# Side-chain replacements in a minibinder for a Jannaschia beta/gamma crystallin

How does a helix grip a surface where greasy and charged groups sit side by side? This site on a beta/gamma crystallin from Jannaschia mixes isoleucines and aromatic residues with arginines on its strands, while the neighboring loops supply aspartates, prolines and leucines. A binder has to cover the nonpolar parts without leaving polar groups cut off from water and short of partners.

The target sequence: MHSFLTYPLLVSLTLFAAPAFAERTMTADEFAQMVTGKTLYFNRFGEAFGAEQYFDDKRVIWAFENGQCQRGIWFENAAGEICFIYDNDPGSQCWNFLEGDGGEYRARLAGADPSQDLVTRKIGTDALDCPLPDLGV

The starting minibinder, 71 residues long: MVKELKEAVKNIGASVFKENKMKMSPEQFKAIMMATHYALDKLSELEKSGDYTEEELEELVEEFLEVVKEN

In silico complex, binder last:
Amino acid sequence: MHSFLTYPLLVSLTLFAAPAFAERTMTADEFAQMVTGKTLYFNRFGEAFGAEQYFDDKRVIWAFENGQCQRGIWFENAAGEICFIYDNDPGSQCWNFLEGDGGEYRARLAGADPSQDLVTRKIGTDALDCPLPDLGV
Amino acid sequence: MVKELKEAVKNIGASVFKENKMKMSPEQFKAIMMATHYALDKLSELEKSGDYTEEELEELVEEFLEVVKEN
Repeated sequence: MHSFLTYPLLVSLTLFAAPAFAERTMTADEFAQMVTGKTLYFNRFGEAFGAEQYFDDKRVIWAFENGQCQRGIWFENAAGEICFIYDNDPGSQCWNFLEGDGGEYRARLAGADPSQDLVTRKIGTDALDCPLPDLGV
Repeated sequence: MVKELKEAVKNIGASVFKENKMKMSPEQFKAIMMATHYALDKLSELEKSGDYTEEELEELVEEFLEVVKEN
């Protein structure tokens, strides 16, 4: 009479939730507080893409890496998105601004894939060179 | 007083862009945007310096409002 001693292999599948570095969508008030008086420098696809200067009155200056610039404003829409309108295009673009761990900020065009994000490379206080037309300067 | 004028210009500009952007020609839109930036830039400069007259403020705001009215 042979008894087979079988040791049940208890595979404890412990699901370790990897620590989630959750990004969160900033409110318009948090965004305004973060950007006012500053110039944010953005990368896209890991390369320098452009910079935006933020005034205390919701004016913005955007400068591309090639030195072309545009002047605009931002506002919050009904969905809580941060929308920008520039002098060279009456169409608006609306973004979610995201705060990640370590103070990294991202801008995601509303409805776009995260792979398209603008990622802050630098935050400074330097003004961007975007001259106004000759109106008594 | 300059701070209040800046707030007024900002609010007028934002209202125009938010509510009427699709009803304006590209030329009207650019003119109002540039006038808004110019007015706020000058008002901020005057607020910082403190070197202005009431007449200078009135002329600046009137010029802005005329661009909005014309466009």

Every structure and binding effect described here is a computational prediction rather than a measurement. Each trial ranks a variant against the parent sequence, meaning the best design up to that point.

## Trial 1: M33F+Y38K

With M33F+Y38K in place, the binder is predicted to underperform the parent sequence. On helix 2, M33 lies against target G72, I73, I85 and D87, and Y38 touches target L135. The variant cannot be placed reliably. A rigid ring may fit poorly where methionine bends, or lysine may suit the leucine less well than tyrosine does.

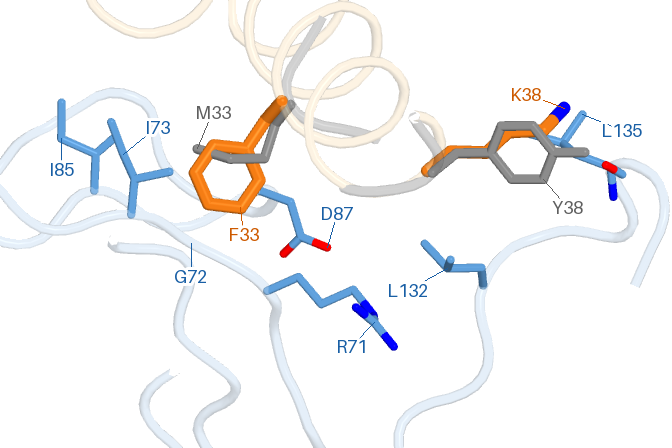
M33F+Y38K laid onto the parent's pose, with old side chains gray, new ones orange, and target residues including I73, I85 and L135 blue. The close-ups each come from a single predicted structure, whose polar contacts are dashed; the discussion ignores those that don't recur across predictions.

## Trial 2: K21G

K21G pushes predicted binding downward. K21, on helix 1, hydrogen-bonds to target S92 in this parent, and the glycine variant has no dependable pose. Losing that bond may matter here, as may the flexibility glycine brings to the backbone.

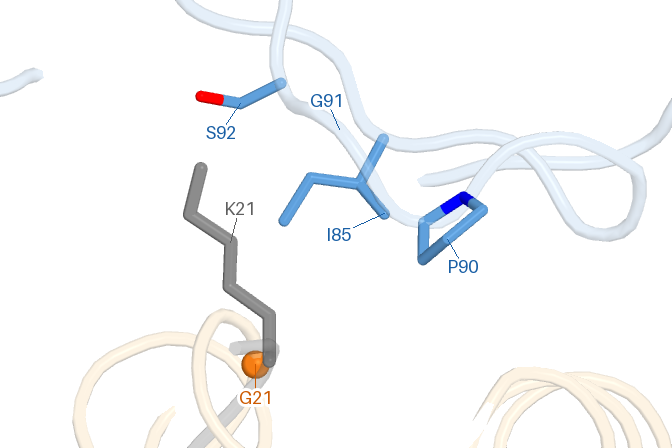
K21G near target I85, P90, G91 and S92.

## Trial 3: K18W+D41K

Computed against the parent sequence, K18W+D41K is negative for binding. K18 on helix 1 rests against target F75, while D41 on helix 2 forms a salt bridge with target R59 and touches target L132. The new contacts are uncertain. Facing an arginine with lysine is a plausible penalty, although the bulky tryptophan could also contribute.

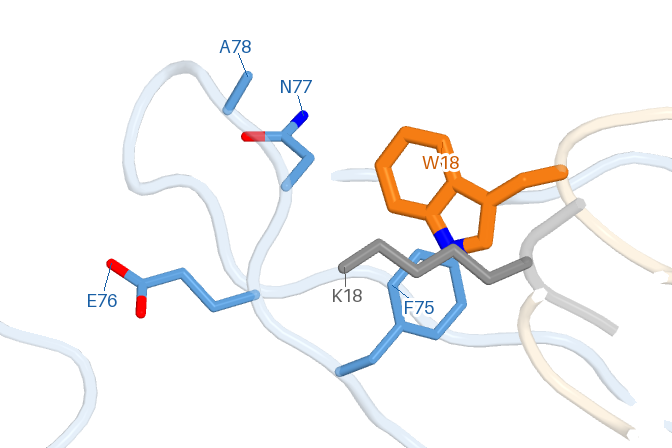
K18W beside target F75, E76, N77 and A78.

## Trial 4: K18V+M34Y

Under K18V+M34Y, predicted affinity moves sharply upward. V18 keeps the contact with target F75 using a compact, uncharged side chain. On helix 2, Y34 retains methionine's packing against target R71, D87, L132 and P133 and adds a hydrogen bond to D87. Tyrosine seems suited to this mixed patch, offering a ring to pack and a hydroxyl to bond.

Elsewhere, K21 gains a hydrogen bond to the backbone of target P90, M33 reaches target R71, and the backbone of H37 bonds to target R59. Neither replacement can take sole credit, and both enter the parent sequence.

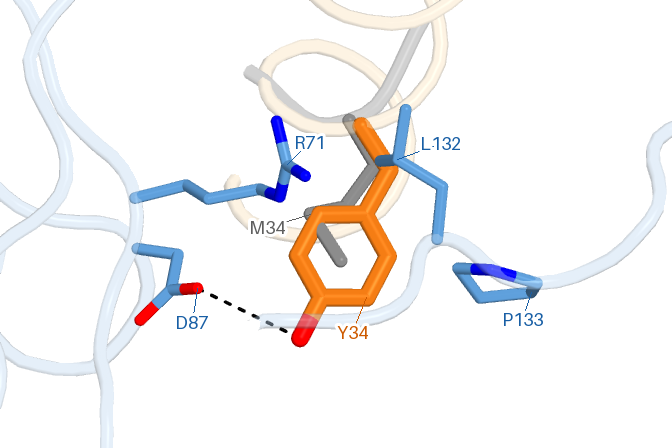
M34Y among target R71, D87, L132 and P133.

## Trial 5: L40V

The L40V variant is one to drop, as it is expected to bind far worse. L40 on helix 2 leans on target D57 and R59, and with valine no convincing pose emerges. Valine is shorter and branches next to the backbone, so it probably reaches less well and supports the helix less well, despite being similarly greasy.

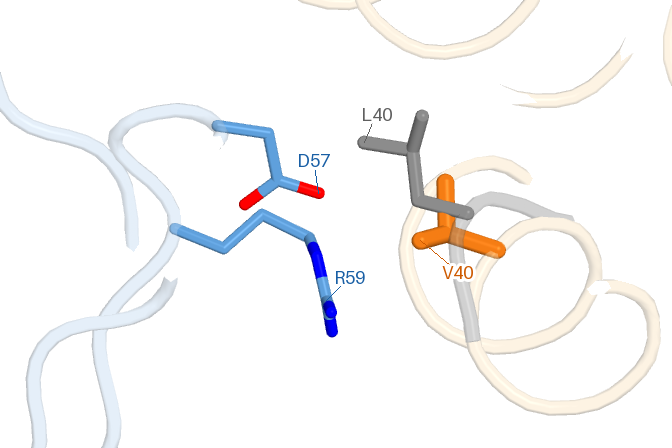
L40V opposite target D57 and R59.

## Trial 6: A14G+M33G

With A14G+M33G in place, the modelled binder falls far short of the parent sequence. A14 on helix 1 only grazes target I73, but M33 fits against target R71, G72, I85 and D87. The variant's placement is unresolved. Glycine removes these side chains and may loosen both helices as well.

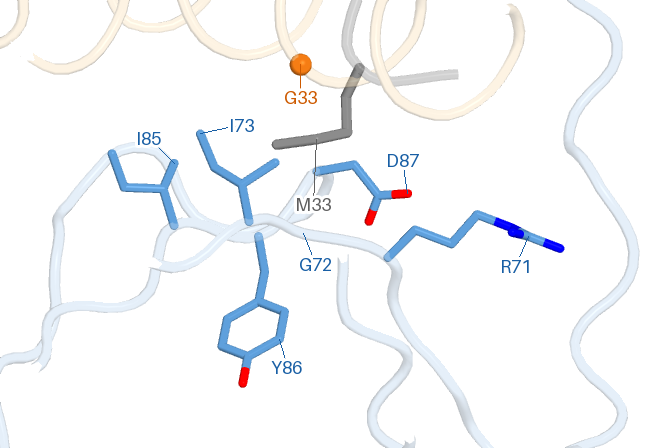
M33G with target R71, G72, I73, I85, Y86 and D87.

## Trial 7: A14P+M33S

A14P+M33S pushes computed binding steeply downward. P14 makes no lasting contact, and S33 merely brushes target R71 and G72. The binder shifts, pairing K10 with target D56 and bringing F29 onto target I73, while K6 loses its salt bridge to target D56 and K21 leaves target P90. Proline probably distorts helix 1, and serine looks too small to stand in for methionine.

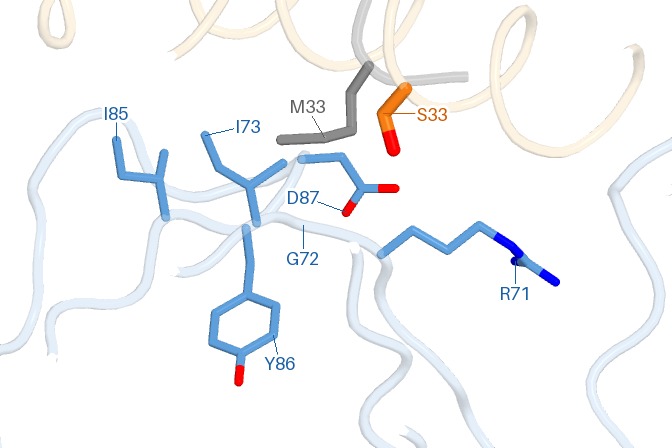
M33S facing target residues including R71, G72 and I85.

## Trial 8: K10Y+H37D

Compared with the parent sequence, K10Y+H37D is computed to be strongly negative for binding. K10 on helix 1 touches target D57. H37 on helix 2 nestles among target R59, R71, G72 and L132, with hydrogen bonds that include R71 and the G72 backbone. Without a trustworthy pose for the variant, either replacement could be responsible.

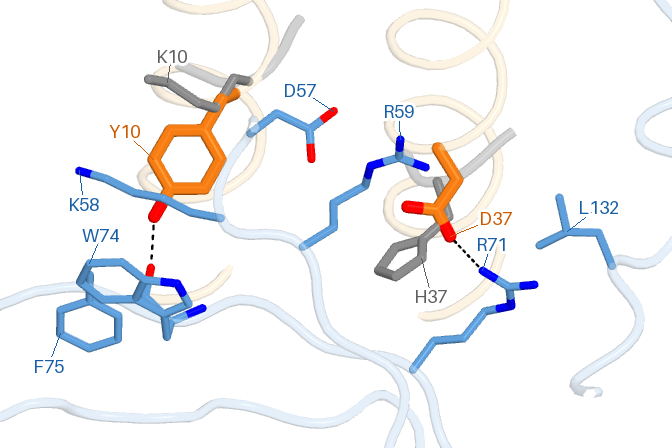
K10Y+H37D with target residues including D57, K58, R59, R71 and W74.

## Trial 9: H37D

Under H37D alone, predicted affinity drops steeply, and again the binder has no settled position. This replacement is therefore enough to cause a large loss. Aspartate might look attractive beside target R59 and R71, but it likely cannot reproduce the histidine ring's packing and hydrogen-bond geometry.

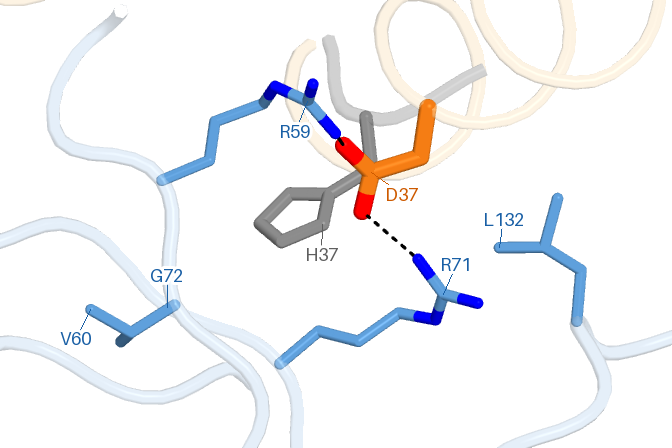
H37D amid target R59, V60, R71, G72 and L132.

## Trial 10: H37D+Y38E

The H37D+Y38E variant is set aside, with far weaker predicted binding. Besides removing the histidine, it puts a charge where Y38 covers target L132 and L135. No reliable pose results. Glutamate seems a poor partner for leucines, but H37D is so costly alone that the effect of Y38E cannot be read.

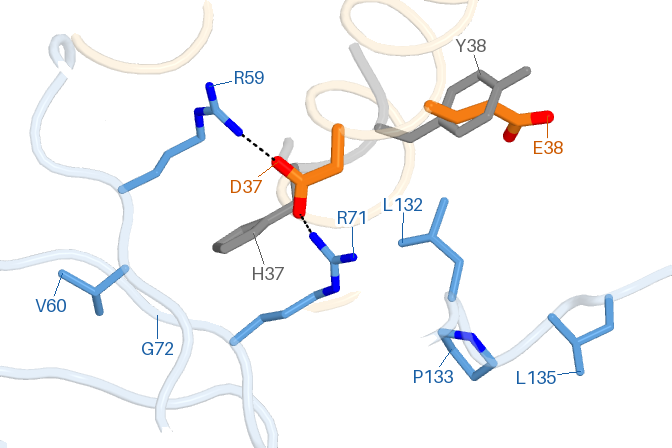
H37D+Y38E near target residues including R59, R71, L132 and L135.

## Trial 11: K10Y

With K10Y in place, the binder is predicted to outperform the parent sequence by a wide margin. Where lysine touches target D57, tyrosine lies against target K58 and I73 and hydrogen-bonds to the backbone of target W74. K6 gains a salt bridge with target D57 and F17 reaches target I85, though the backbone bond from H37 to target R59 disappears.

The likely advantage is a ring that covers nonpolar surface while positioning a hydroxyl at the target's strand. K10Y joins the parent sequence. Trial 8 contains this same replacement, which shows how a harmful companion can hide a helpful change.

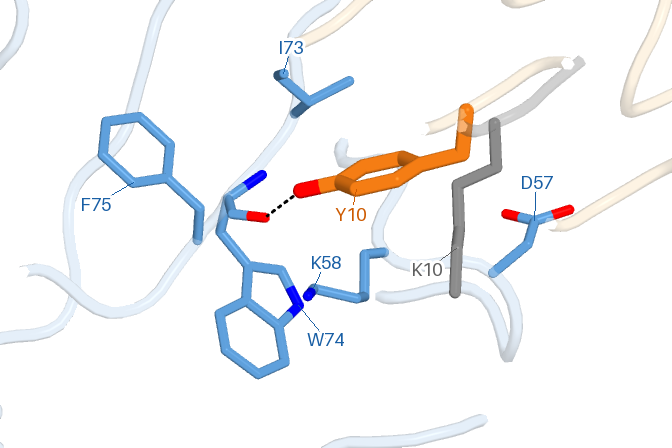
K10Y beside target D57, K58, I73, W74 and F75.

## Trial 12: M1N+H37D

M1N+H37D sends predicted binding a long way down. Binder position 1, in a loop, has no stable target contact before or after. D37 now forms salt bridges with target R59 and R71, yet lacks histidine's packing and backbone hydrogen bond at target G72. The bridge from K6 to target D57 also goes. Alongside trial 9, this suggests that charge pairing cannot make up for histidine's fit.

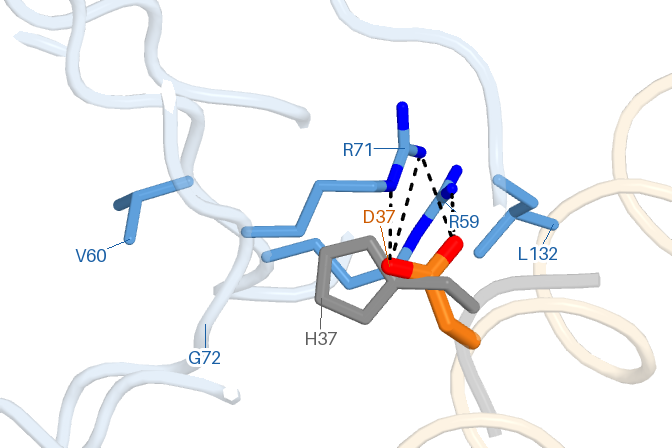
H37D with target R59, V60, R71, G72 and L132.

## Trial 13: Y10H+H37D

Computed against the parent sequence, Y10H+H37D comes out heavily negative for binding. H10 preserves the contact with target K58 and the bond to the target W74 backbone, but gives up target I73. D37 again pairs with the target's arginines and misses its G72. New contacts elsewhere, such as A14 with target F75, do not compensate, and any separate cost of Y10H remains unknown.

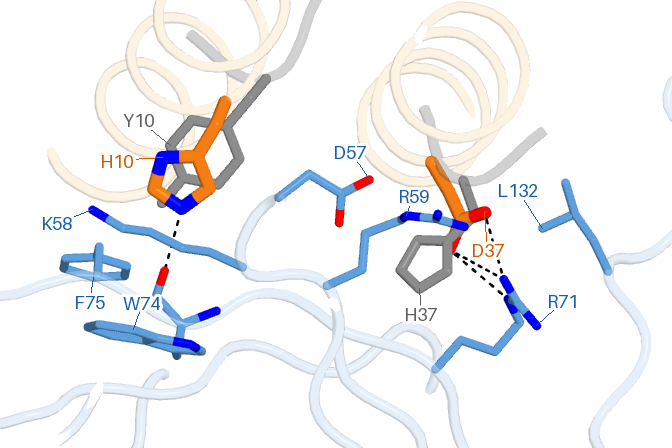
Y10H+H37D among target residues including K58, R59, R71 and W74.

## Trial 14: K6R+Y38T

Under K6R+Y38T, modelled affinity moves downward. On helix 1, R6 keeps lysine's salt bridges with target D56 and D57 but comes close to the positive charge of target R59. T38 loses tyrosine's contact with target L132, and H37 loses its hydrogen bond to target R71. Repulsion, reduced packing or both could explain the decline.

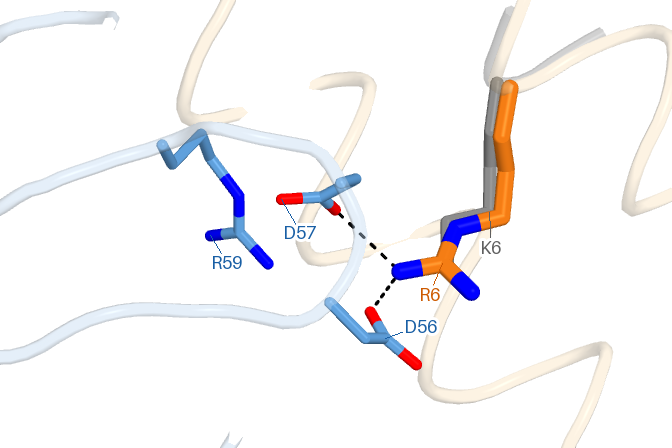
K6R next to target D56, D57 and R59.

## Trial 15: H37E+L40M

The H37E+L40M variant is discarded, since it is predicted to bind far worse. The parent uses H37 against target R59, R71 and G72, and L40 against target D57 and R59, whereas the variant has no well-defined pose. A longer acid may be no better at imitating histidine, though the methionine prevents a clean conclusion.

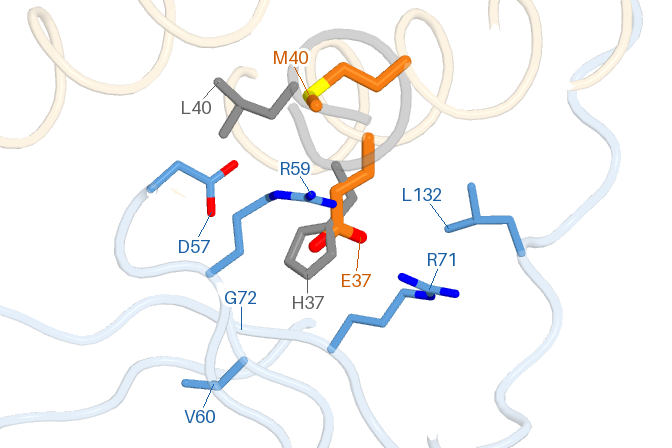
H37E+L40M opposite target residues including D57, R59, R71 and G72.

## Trial 16: Y10D+D41G

With Y10D+D41G in place, the binder is expected to trail the parent sequence badly. D10 still touches target K58 but loses target I73 and the bond to the target W74 backbone. G41 gives up the salt bridge to target R59, and K6 parts from target D57. Both helices lose contacts, so the damage may be shared.

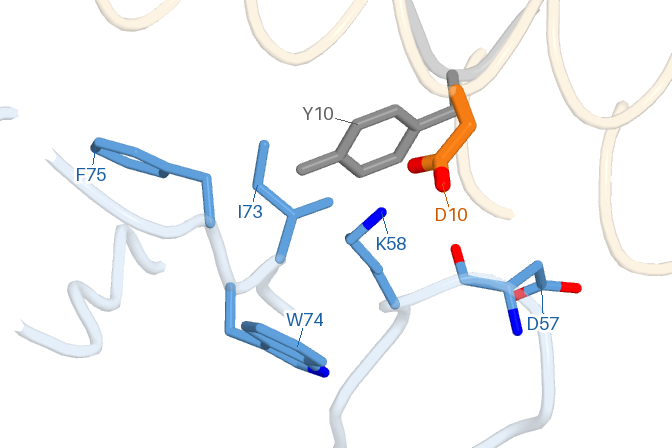
Y10D near target D57, K58, I73, W74 and F75.

## Trial 17: F17L+K21G

F17L+K21G pushes predicted binding upward. On helix 1, L17 only skims target I73 and I85, where phenylalanine packs, and G21 hardly meets target P90. M22 now settles against that proline, while Y34 loses contact with target R71.

These contacts do not readily explain the gain. K21G alone is unfavorable in trial 2, where lysine bonds to target S92, a bond absent from this parent. The changed surroundings or F17L may make the difference. Both replacements are carried forward.

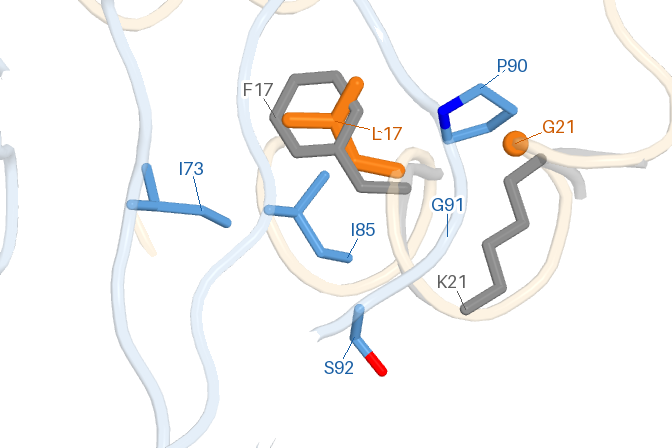
F17L+K21G with target I73, I85, P90, G91 and S92.

## The final design: K10Y+F17L+K18V+K21G+M34Y

The variant from trial 17 is the best of the series. Its predicted binding is far better than the starting design's, and its interface is modelled with confidence.

Its sequence: MVKELKEAVYNIGASVLVENGMKMSPEQFKAIMYATHYALDKLSELEKSGDYTEEELEELVEEFLEVVKEN

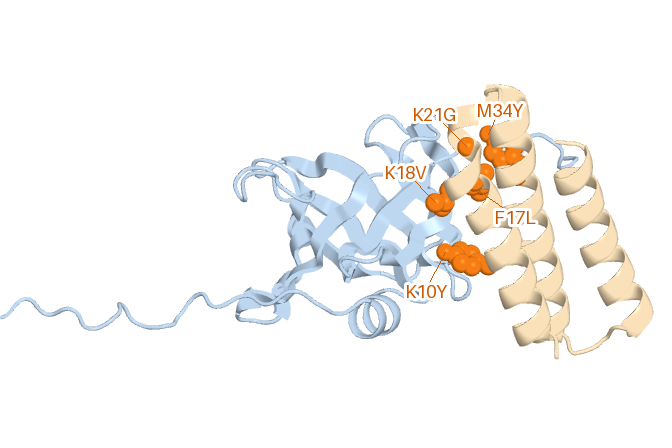
The whole final complex, with the target pale blue, the binder pale orange, and side chains that differ from the start as orange spheres.

## What this target wants from a binder

The predictions favor rings that both pack and hydrogen-bond. Tyrosine at binder position 10 covers target K58 and I73 and bonds to the W74 backbone. Histidine at 37 fits against target R59 and R71 and bonds to R71 and the G72 backbone. Single replacements support both choices. Tyrosine at 34, bonding to target D87, follows the same pattern, although its gain is shared with valine at 18.

Around these, the favored design places nonpolar side chains: V18 on target F75, M22 and F29 on target P90, M33 across the target strands bearing I73 and I85, and L40 against target D57 and R59. Y38 covers target L132 and L135. Matched charges complete the interface, with K6 facing target D56 and D57, and D41 facing target R59. Apart from L40, the case for these residues rests on modelled contacts or combined replacements.

The predictions argue most clearly against aspartate at binder position 37, even when it forms salt bridges, and against valine at 40. More tentatively, they disfavor glutamate at 37, glycine or proline at 14, a tiny or rigid side chain at 33, and losing the ring at 38 or the acid at 41. Glycine at 21 is favored only in the later design and together with leucine at 17, so those two are best kept as a pair.